# Side-chain replacements in a minibinder against a NifU domain protein

The starting design is a 91-residue helical minibinder set against a NIF system FeS cluster assembly NifU C-terminal domain-containing protein from Chloroflexota.

Target: MGDQAPQFSTEEQIRALIEQLSAYIETYHGGSVDFVAFDGKVVQVRLGGACLGCPLSPVTLKGWVEGTVRQFFPDVTVEAVEVAPGGASL

Starting design: SALLRRRAKEVLIAAQMLAQKLRKDHPKIAKHLPRIVRLLLKGKKGMAEAEALMREISPEFPELGKKDPNLGPLAVSTMQRAAQVGAAMHN

Computed backbone of the complex, before any changes:
């Protein structure tokens, strides 16, 4: 027990990154990013496109999220999951 | 409220991760950022001290945006969220 254990789990750290980046995206670009799941290598997020006419594409938002996560966890990738139109959360 | 406490934990986690990430290249930001976030989470009570520390790191922030384009937005949103959560919890 000589070495420090991580203070927070990798999943908790990824959730925190996504929440803070979502706050930025909501403020300056419209839209949203929500954490869905993490399996140890792939983070699944839901991109909120509820903002009608938003100029940023889901691909651009995913790229920003993935780029941010990979600065802390280089081996992790991000995938967007789709919500069916009738089941979309609003 | 449980939701606000969870959001406070998340913003503090992000601040600590950023501090660790920035320790080598931006040691003044790394030194102060977790404390700034803790103070912002106190709402009005922490605002004067948070502002003083934010002034201490202010000269380095343009450089952060140049070298690490994703970390600048993350740092901004982390402080912004801390202020929002602190206001909701205490005001």
């Amino acid at each position: 027990m000589g070495d420090q254990a991580p203070q927070f789990s990798t999943e908790e750290q990824i959730r925190a990154l996504i929440e803070q980046l979502s706050a930025y995206i909501e403020t300056y670009h419209g839209g949203s990013v929500d954490f869905v799941a993490f399996d140890g290598k792939v983070v699944q997020v839901r991109l909120g496109g509820a903002c009608l006419g938003c100029p940023l594409s889901p691909v651009t938002l995913k790229g920003w999220v993935e780029g941010t996560v990979r600065q802390f966890f280089p081996d992790v990738t991000v995938e967007a999951v789709e919500v069916a139109p009738g089941g979309a959360s609003l | 409220s449980a939701l606000l406490r969870r959001r406070a934990k998340e913003v503090l986690i992000a601040a600590q991760m950023l501090a660790q990430k920035l320790r080598k290249d931006h040691p003044k930001i790394a030194k102060h950022l977790p404390r700034i976030v803790r103070l912002l989470l106190k709402g009005k009570k922490g605002m004067a001290e948070a502002e003083a520390l934010m002034r201490e790191i202010s000269p380095e922030f343009p450089e952060l945006g140049k070298k690490d384009p994703n970390l600048g937005p993350l740092a901004v949103s982390t402080m912004q969220r801390a202020a929002q959560v602190g206001a909701a919890m205490h005001n």

Binder helices 1 and 4 lie across two helical stretches of the target, Glu12 to Tyr28 and Trp64 to Phe72, and helix 1 also reaches the target's loop residues Phe8 and Phe73. All structures and binding outcomes here are computed, not measured. Each candidate is compared with the parent sequence, meaning the best design so far.

## Val11Ala

Val11, in binder helix 1, rests against target Gln20. With alanine, the candidate is predicted to bind far worse. It has no reliable pose, and that small contact alone does not explain the drop.

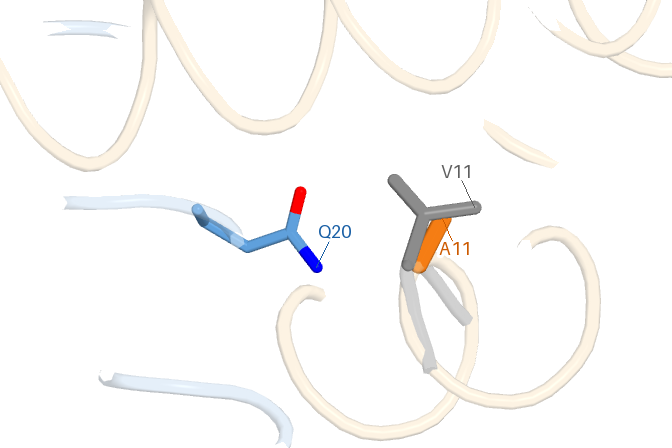
Val11Ala on the parent's pose near target Gln20, with the old side chain gray, the new one orange and target residues blue. Each close-up shows one of several predicted models, with close polar atoms joined by dashes; the discussion ignores those that don't recur across predictions.

## Ile13Met

Ile13, also in helix 1, nestles among target Phe8, Gln13 and Ala16. Methionine is predicted to bind much worse, with no dependable placement. A longer, more flexible chain may fit this patch poorly.

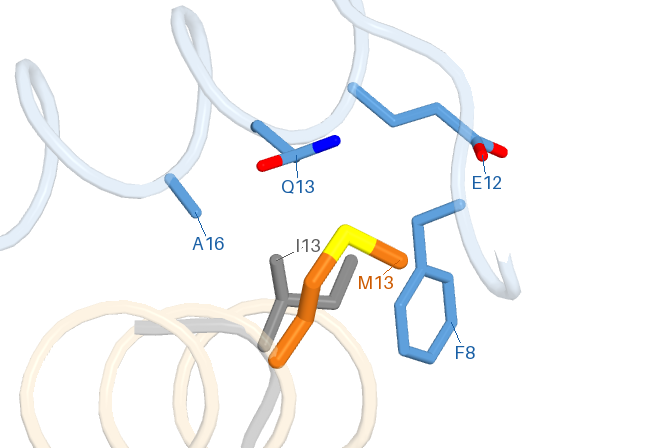
Ile13Met on the parent's pose, with target Phe8, Gln13 and Ala16.

## Pro73Ser

Pro73, in helix 4, lies against target Tyr24. Predicted binding is far worse with serine, and the docking is uncertain. Proline probably offers the aromatic ring a rigid, nonpolar surface that serine lacks.

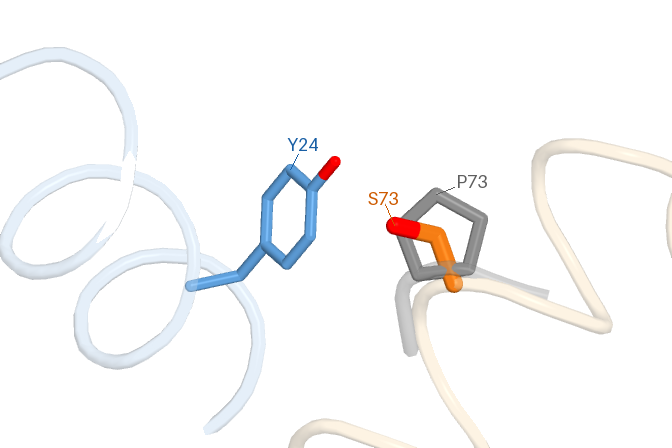
Pro73Ser on the parent's pose, beside target Tyr24.

## Asn70Asp

Early in helix 4, Asn70 touches target Thr68. The aspartate candidate is predicted to bind far worse and finds no clear pose. The shapes are similar, so the added charge or lost hydrogen-bond donor may be responsible.

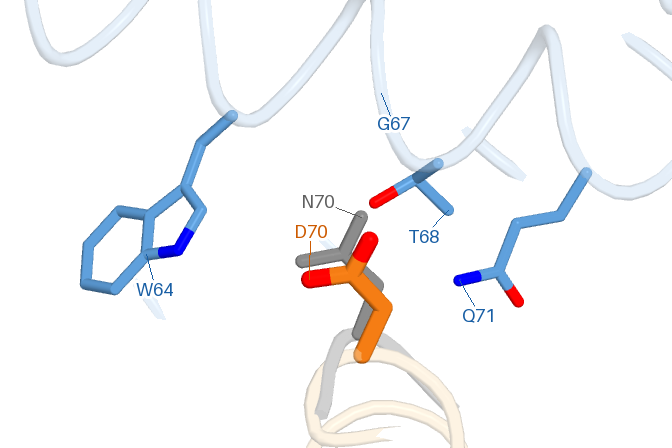
Asn70Asp on the parent's pose, with target Gly67, Thr68 and Gln71.

## Ile13Val

This replacement shortens the side chain meeting target Phe8, Gln13 and Ala16. It is predicted to bind much worse, leaving the complex unresolved. Taken with methionine, this suggests that both isoleucine's length and its branching matter.

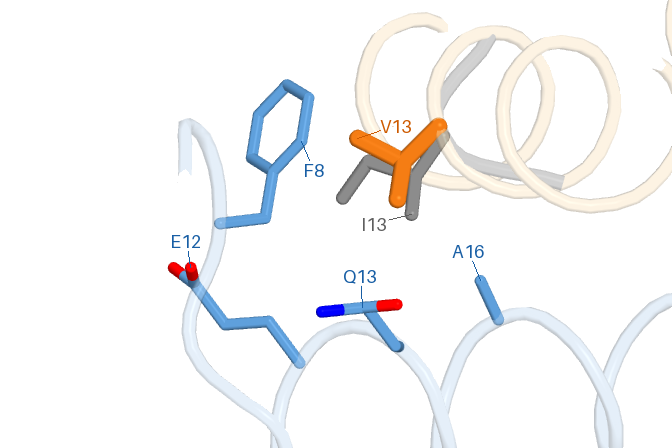
Ile13Val on the parent's pose, with target Phe8, Gln13 and Ala16.

## Lys21Tyr + Thr78Glu

Lys21 in helix 1 lies along target Gln71 and Phe72, hydrogen-bonding to the Gln71 backbone, while Thr78 in helix 4 grazes target Gln20. The pair is predicted to bind worse, without a trustworthy pose. Losing lysine's hydrogen bond could contribute, but neither replacement is tested alone.

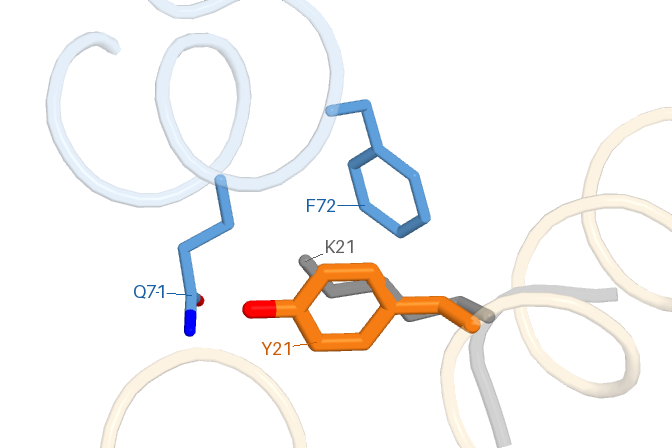
Lys21Tyr beside target Gln71 and Phe72.

## Val11Lys

Lysine takes the place of the valine against target Gln20. This candidate is predicted to bind worse. Lys11 forms a salt bridge with target Glu19 and a hydrogen bond with Gln20, while binder Arg81 loses its Gln20 contact. The new polar bonds may not repay the cost of confining a long, charged chain.

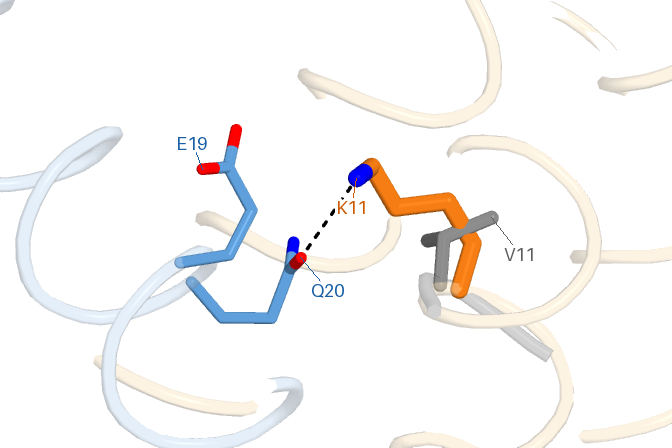
Val11Lys with target Glu19 and Gln20.

## Glu10Arg + Met17Gly

In helix 1, Glu10 touches target Ala16 near the like-charged Glu19, and Met17 reaches target Gln13, Leu17, Phe72 and Phe73. Together the replacements are predicted to bind far worse, and no firm pose emerges. Glycine could empty a hydrophobic pocket and loosen the helix, though arginine's share is unknown.

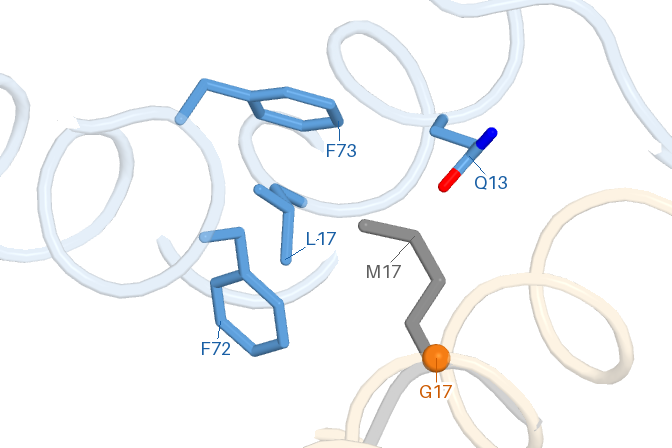
Met17Gly on the parent's pose, with target Leu17, Phe72 and Phe73.

## Leu74Val

From helix 4, Leu74 presses on target Leu17 and Phe72. Modelled binding is much worse with valine. The geometry is uncertain, but the shorter side chain probably falls short of this hydrophobic pair.

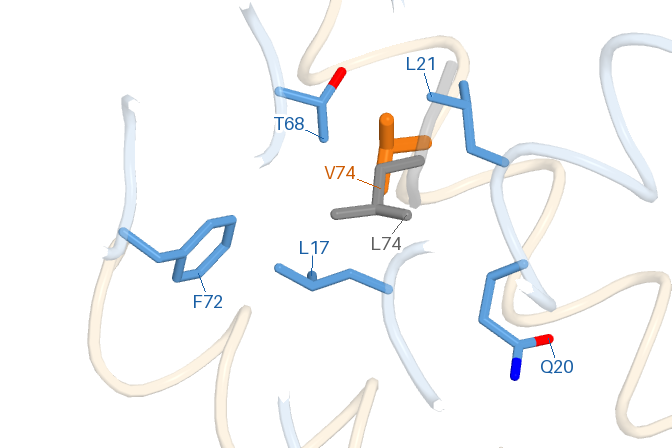
Leu74Val on the parent's pose, with target Leu17, Thr68 and Phe72.

## Leu71Val + Ser77Gln

In helix 4, Leu71 covers target Gln71 and Phe72. Ser77 sits against target Gln20, Ala23 and Tyr24, hydrogen-bonding to the Gln20 backbone. The candidate is predicted to bind far worse and lacks a reliable pose. Lost reach at 71 or crowding at 77 could be the cause.

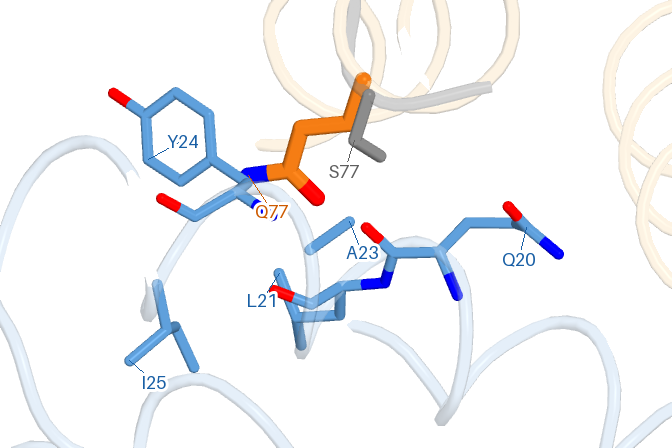
Ser77Gln on the parent's pose, with target Gln20, Ala23 and Tyr24.

## Ser77Thr

Threonine adds a methyl group to the serine bonded to target Gln20. It is predicted to bind much worse, with no settled placement. Since the hydroxyl remains, a shortage of room between the helices is a plausible reason.

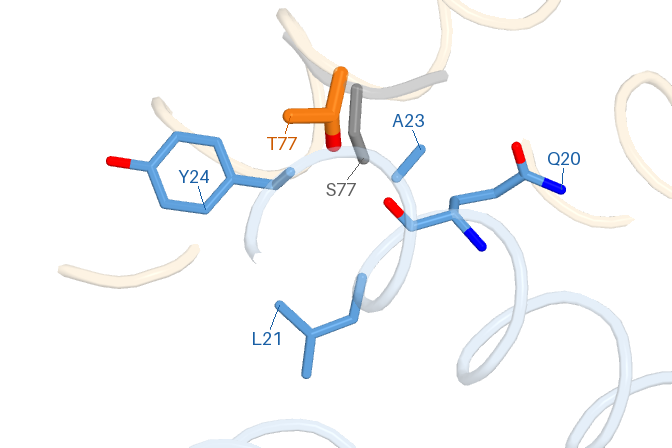
Ser77Thr on the parent's pose, with target Gln20, Ala23 and Tyr24.

## Met17Val

Valine replaces the methionine lodged among target Gln13, Leu17, Phe72 and Phe73. The prediction is far worse binding and an uncertain complex. Hydrophobicity alone seems insufficient without methionine's reach.

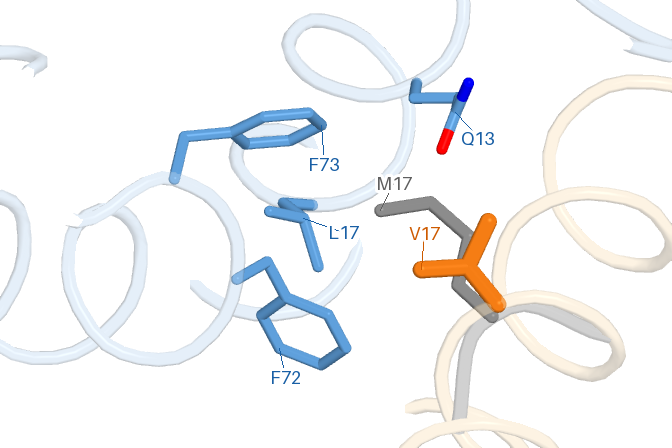
Met17Val on the parent's pose, with target Leu17, Phe72 and Phe73.

## Leu71Val

Here the leucine over target Gln71 and Phe72 changes alone. The candidate is predicted to bind far worse, again without a clear pose. Valine probably cannot span the gap, and could by itself account for the result of Leu71Val + Ser77Gln.

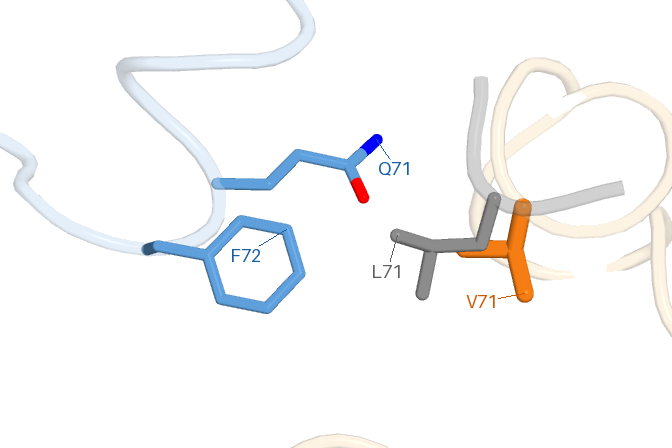
Leu71Val on the parent's pose, beside target Gln71 and Phe72.

## Asp68Asn

Asp68, in the binder loop before helix 4, has no lasting contact with the target. With asparagine, the candidate is predicted to bind far better and becomes the parent sequence. Asn68 only brushes target Gln71, and binder Arg81 leaves target Gln20, so the contacts explain little. Removing a negative charge at the interface rim may help.

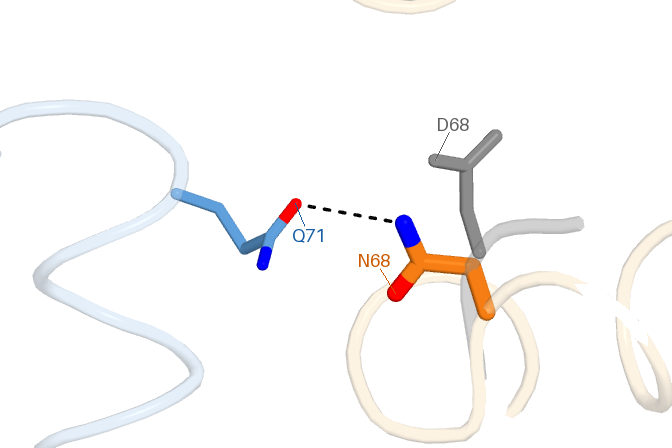
Asp68Asn beside target Gln71.

## Val11Ala with Asn68 in place

In this parent sequence, Val11 only skims target Gln20. Alanine is now predicted to bind better and is carried forward. Ala11 still skims Gln20, while binder Glu10 gains a backbone hydrogen bond to that residue, binder Thr78 settles against it, and binder Leu74 reaches target Thr68. The smaller residue may allow a closer approach. The same replacement fared far worse with Asp68, so its effect depends on the surrounding sequence.

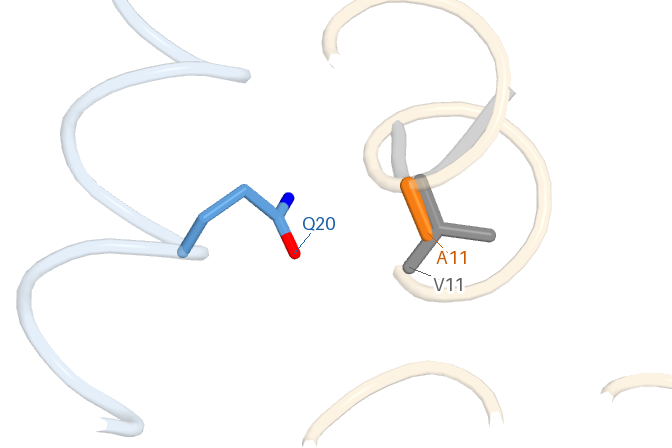
Val11Ala beside target Gln20.

## Glu10Asp + Ala11Tyr

Glu10 meets target Ala16 and Gln20 close to Glu19, and Ala11 lightly touches Gln20. This pair is predicted to bind much worse. Asp10 keeps only the Ala16 contact and Tyr11 leans on Gln20, while binder Arg7, Asn70 and Leu74 lose their packing against target Glu19, Gly67 and Thr68, respectively. Tyrosine may wedge the surfaces apart, although aspartate could also contribute.

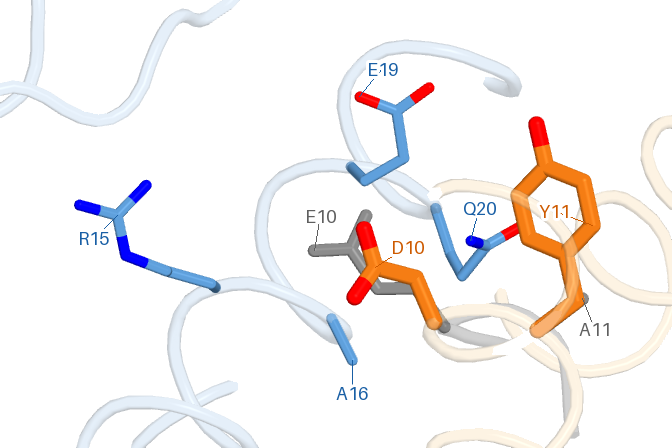
Glu10Asp + Ala11Tyr with target Arg15, Ala16, Glu19 and Gln20.

## Phe61Met + Ser77Gly

Phe61, in helix 3, makes no consistent target contact, while Ser77 bonds to the backbone of target Gln20 and touches Tyr24. The candidate is predicted to bind better, and both replacements are kept. Met61 stays off the interface, and Gly77 grazes target Gln20, Ala23 and Tyr24. Binder Glu10, Val76 and Gln80 gain contacts with target Arg15, Tyr24 and Thr27, respectively, while binder Leu74 loses target Leu21. Glycine may let helix 4 sit closer, which would fit the threonine result, but its effect cannot be separated from that of Met61.

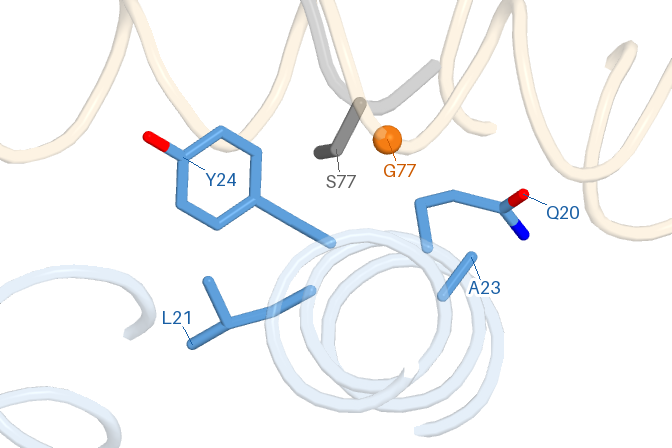
Ser77Gly with target Gln20, Leu21, Ala23 and Tyr24.

## Ala14Leu + Met17Ser

Ala14 in helix 1 fits against target Ala16 and Gln20, a turn from where Met17 meets target Leu17, Phe72 and Phe73. Predicted binding is far worse, with no credible pose. Leucine may crowd a tight spot, serine may leave the pocket unfilled, or both.

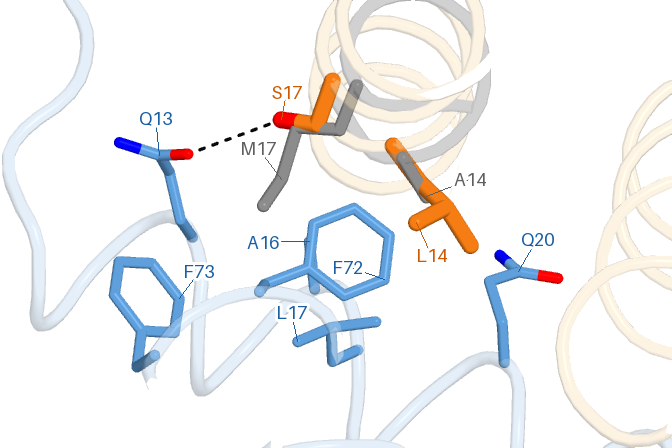
Ala14Leu + Met17Ser with target Ala16, Leu17, Gln20, Phe72 and Phe73.

## Met17His + Arg81Asn

Met17 occupies its hydrophobic pocket, while Arg81 in helix 4 touches target Ala23 and forms salt bridges with Glu19 and Glu26. The candidate is predicted to bind far worse. The pose shifts, leaving His17 on target Phe72 alone and Asn81 hydrogen-bonded to target Gln20. Binder Lys9 loses its salt bridge to target Glu12, and binder Glu10 loses target Arg15 and Gln20. Poorer pocket filling and lost charge pairing may both contribute.

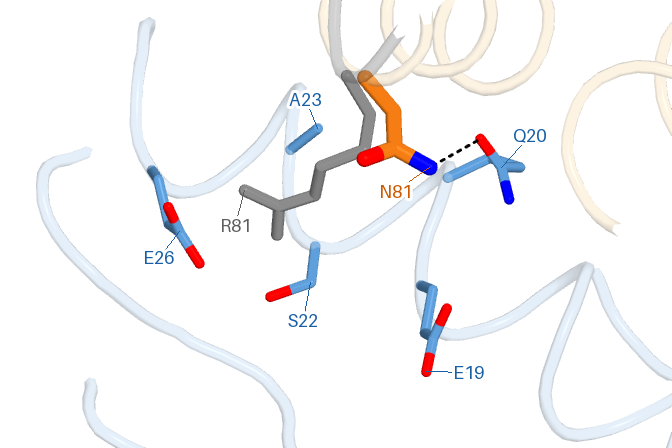
Arg81Asn with target Glu19, Gln20, Ala23 and Glu26.

## Val11Ala + Phe61Met + Asp68Asn + Ser77Gly

The best design carries these four replacements. It is predicted to bind far better than the start, with a confidently modelled interface.

Final sequence: SALLRRRAKEALIAAQMLAQKLRKDHPKIAKHLPRIVRLLLKGKKGMAEAEALMREISPEMPELGKKNPNLGPLAVGTMQRAAQVGAAMHN

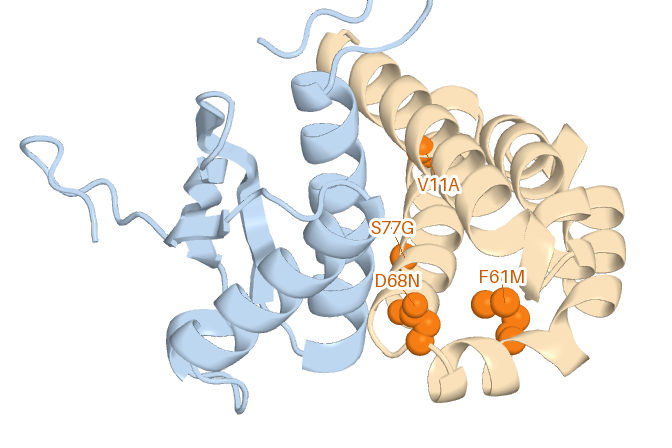
The whole final complex, with the target pale blue, the binder pale orange and side chains that differ from the start as orange spheres.

## What this target wants from a binder

The predictions favor a closely fitted hydrophobic center: binder Ile13 against target Phe8 and Ala16, binder Met17, Leu71 and Leu74 around target Phe72, and binder Pro73 on target Tyr24.

Around it, the favored design pairs binder Arg7, Lys9 and Arg81 with the target's glutamates, and binder Lys21 with the backbone of target Gln71. Neutral asparagine is preferred to aspartate at binder positions 68 and 70, which hydrogen-bond to target Gln71 and Thr68 in the final model. Small residues suit the face opposite target Gln20: Ala14, Ala11 once Asn68 is present, and Gly77, tested only alongside Met61.

The predictions argue against valine at binder positions 13, 17, 71 and 74, methionine at 13, serine at 73, and added bulk at 11 or 77, even when the larger side chain offers a new polar bond.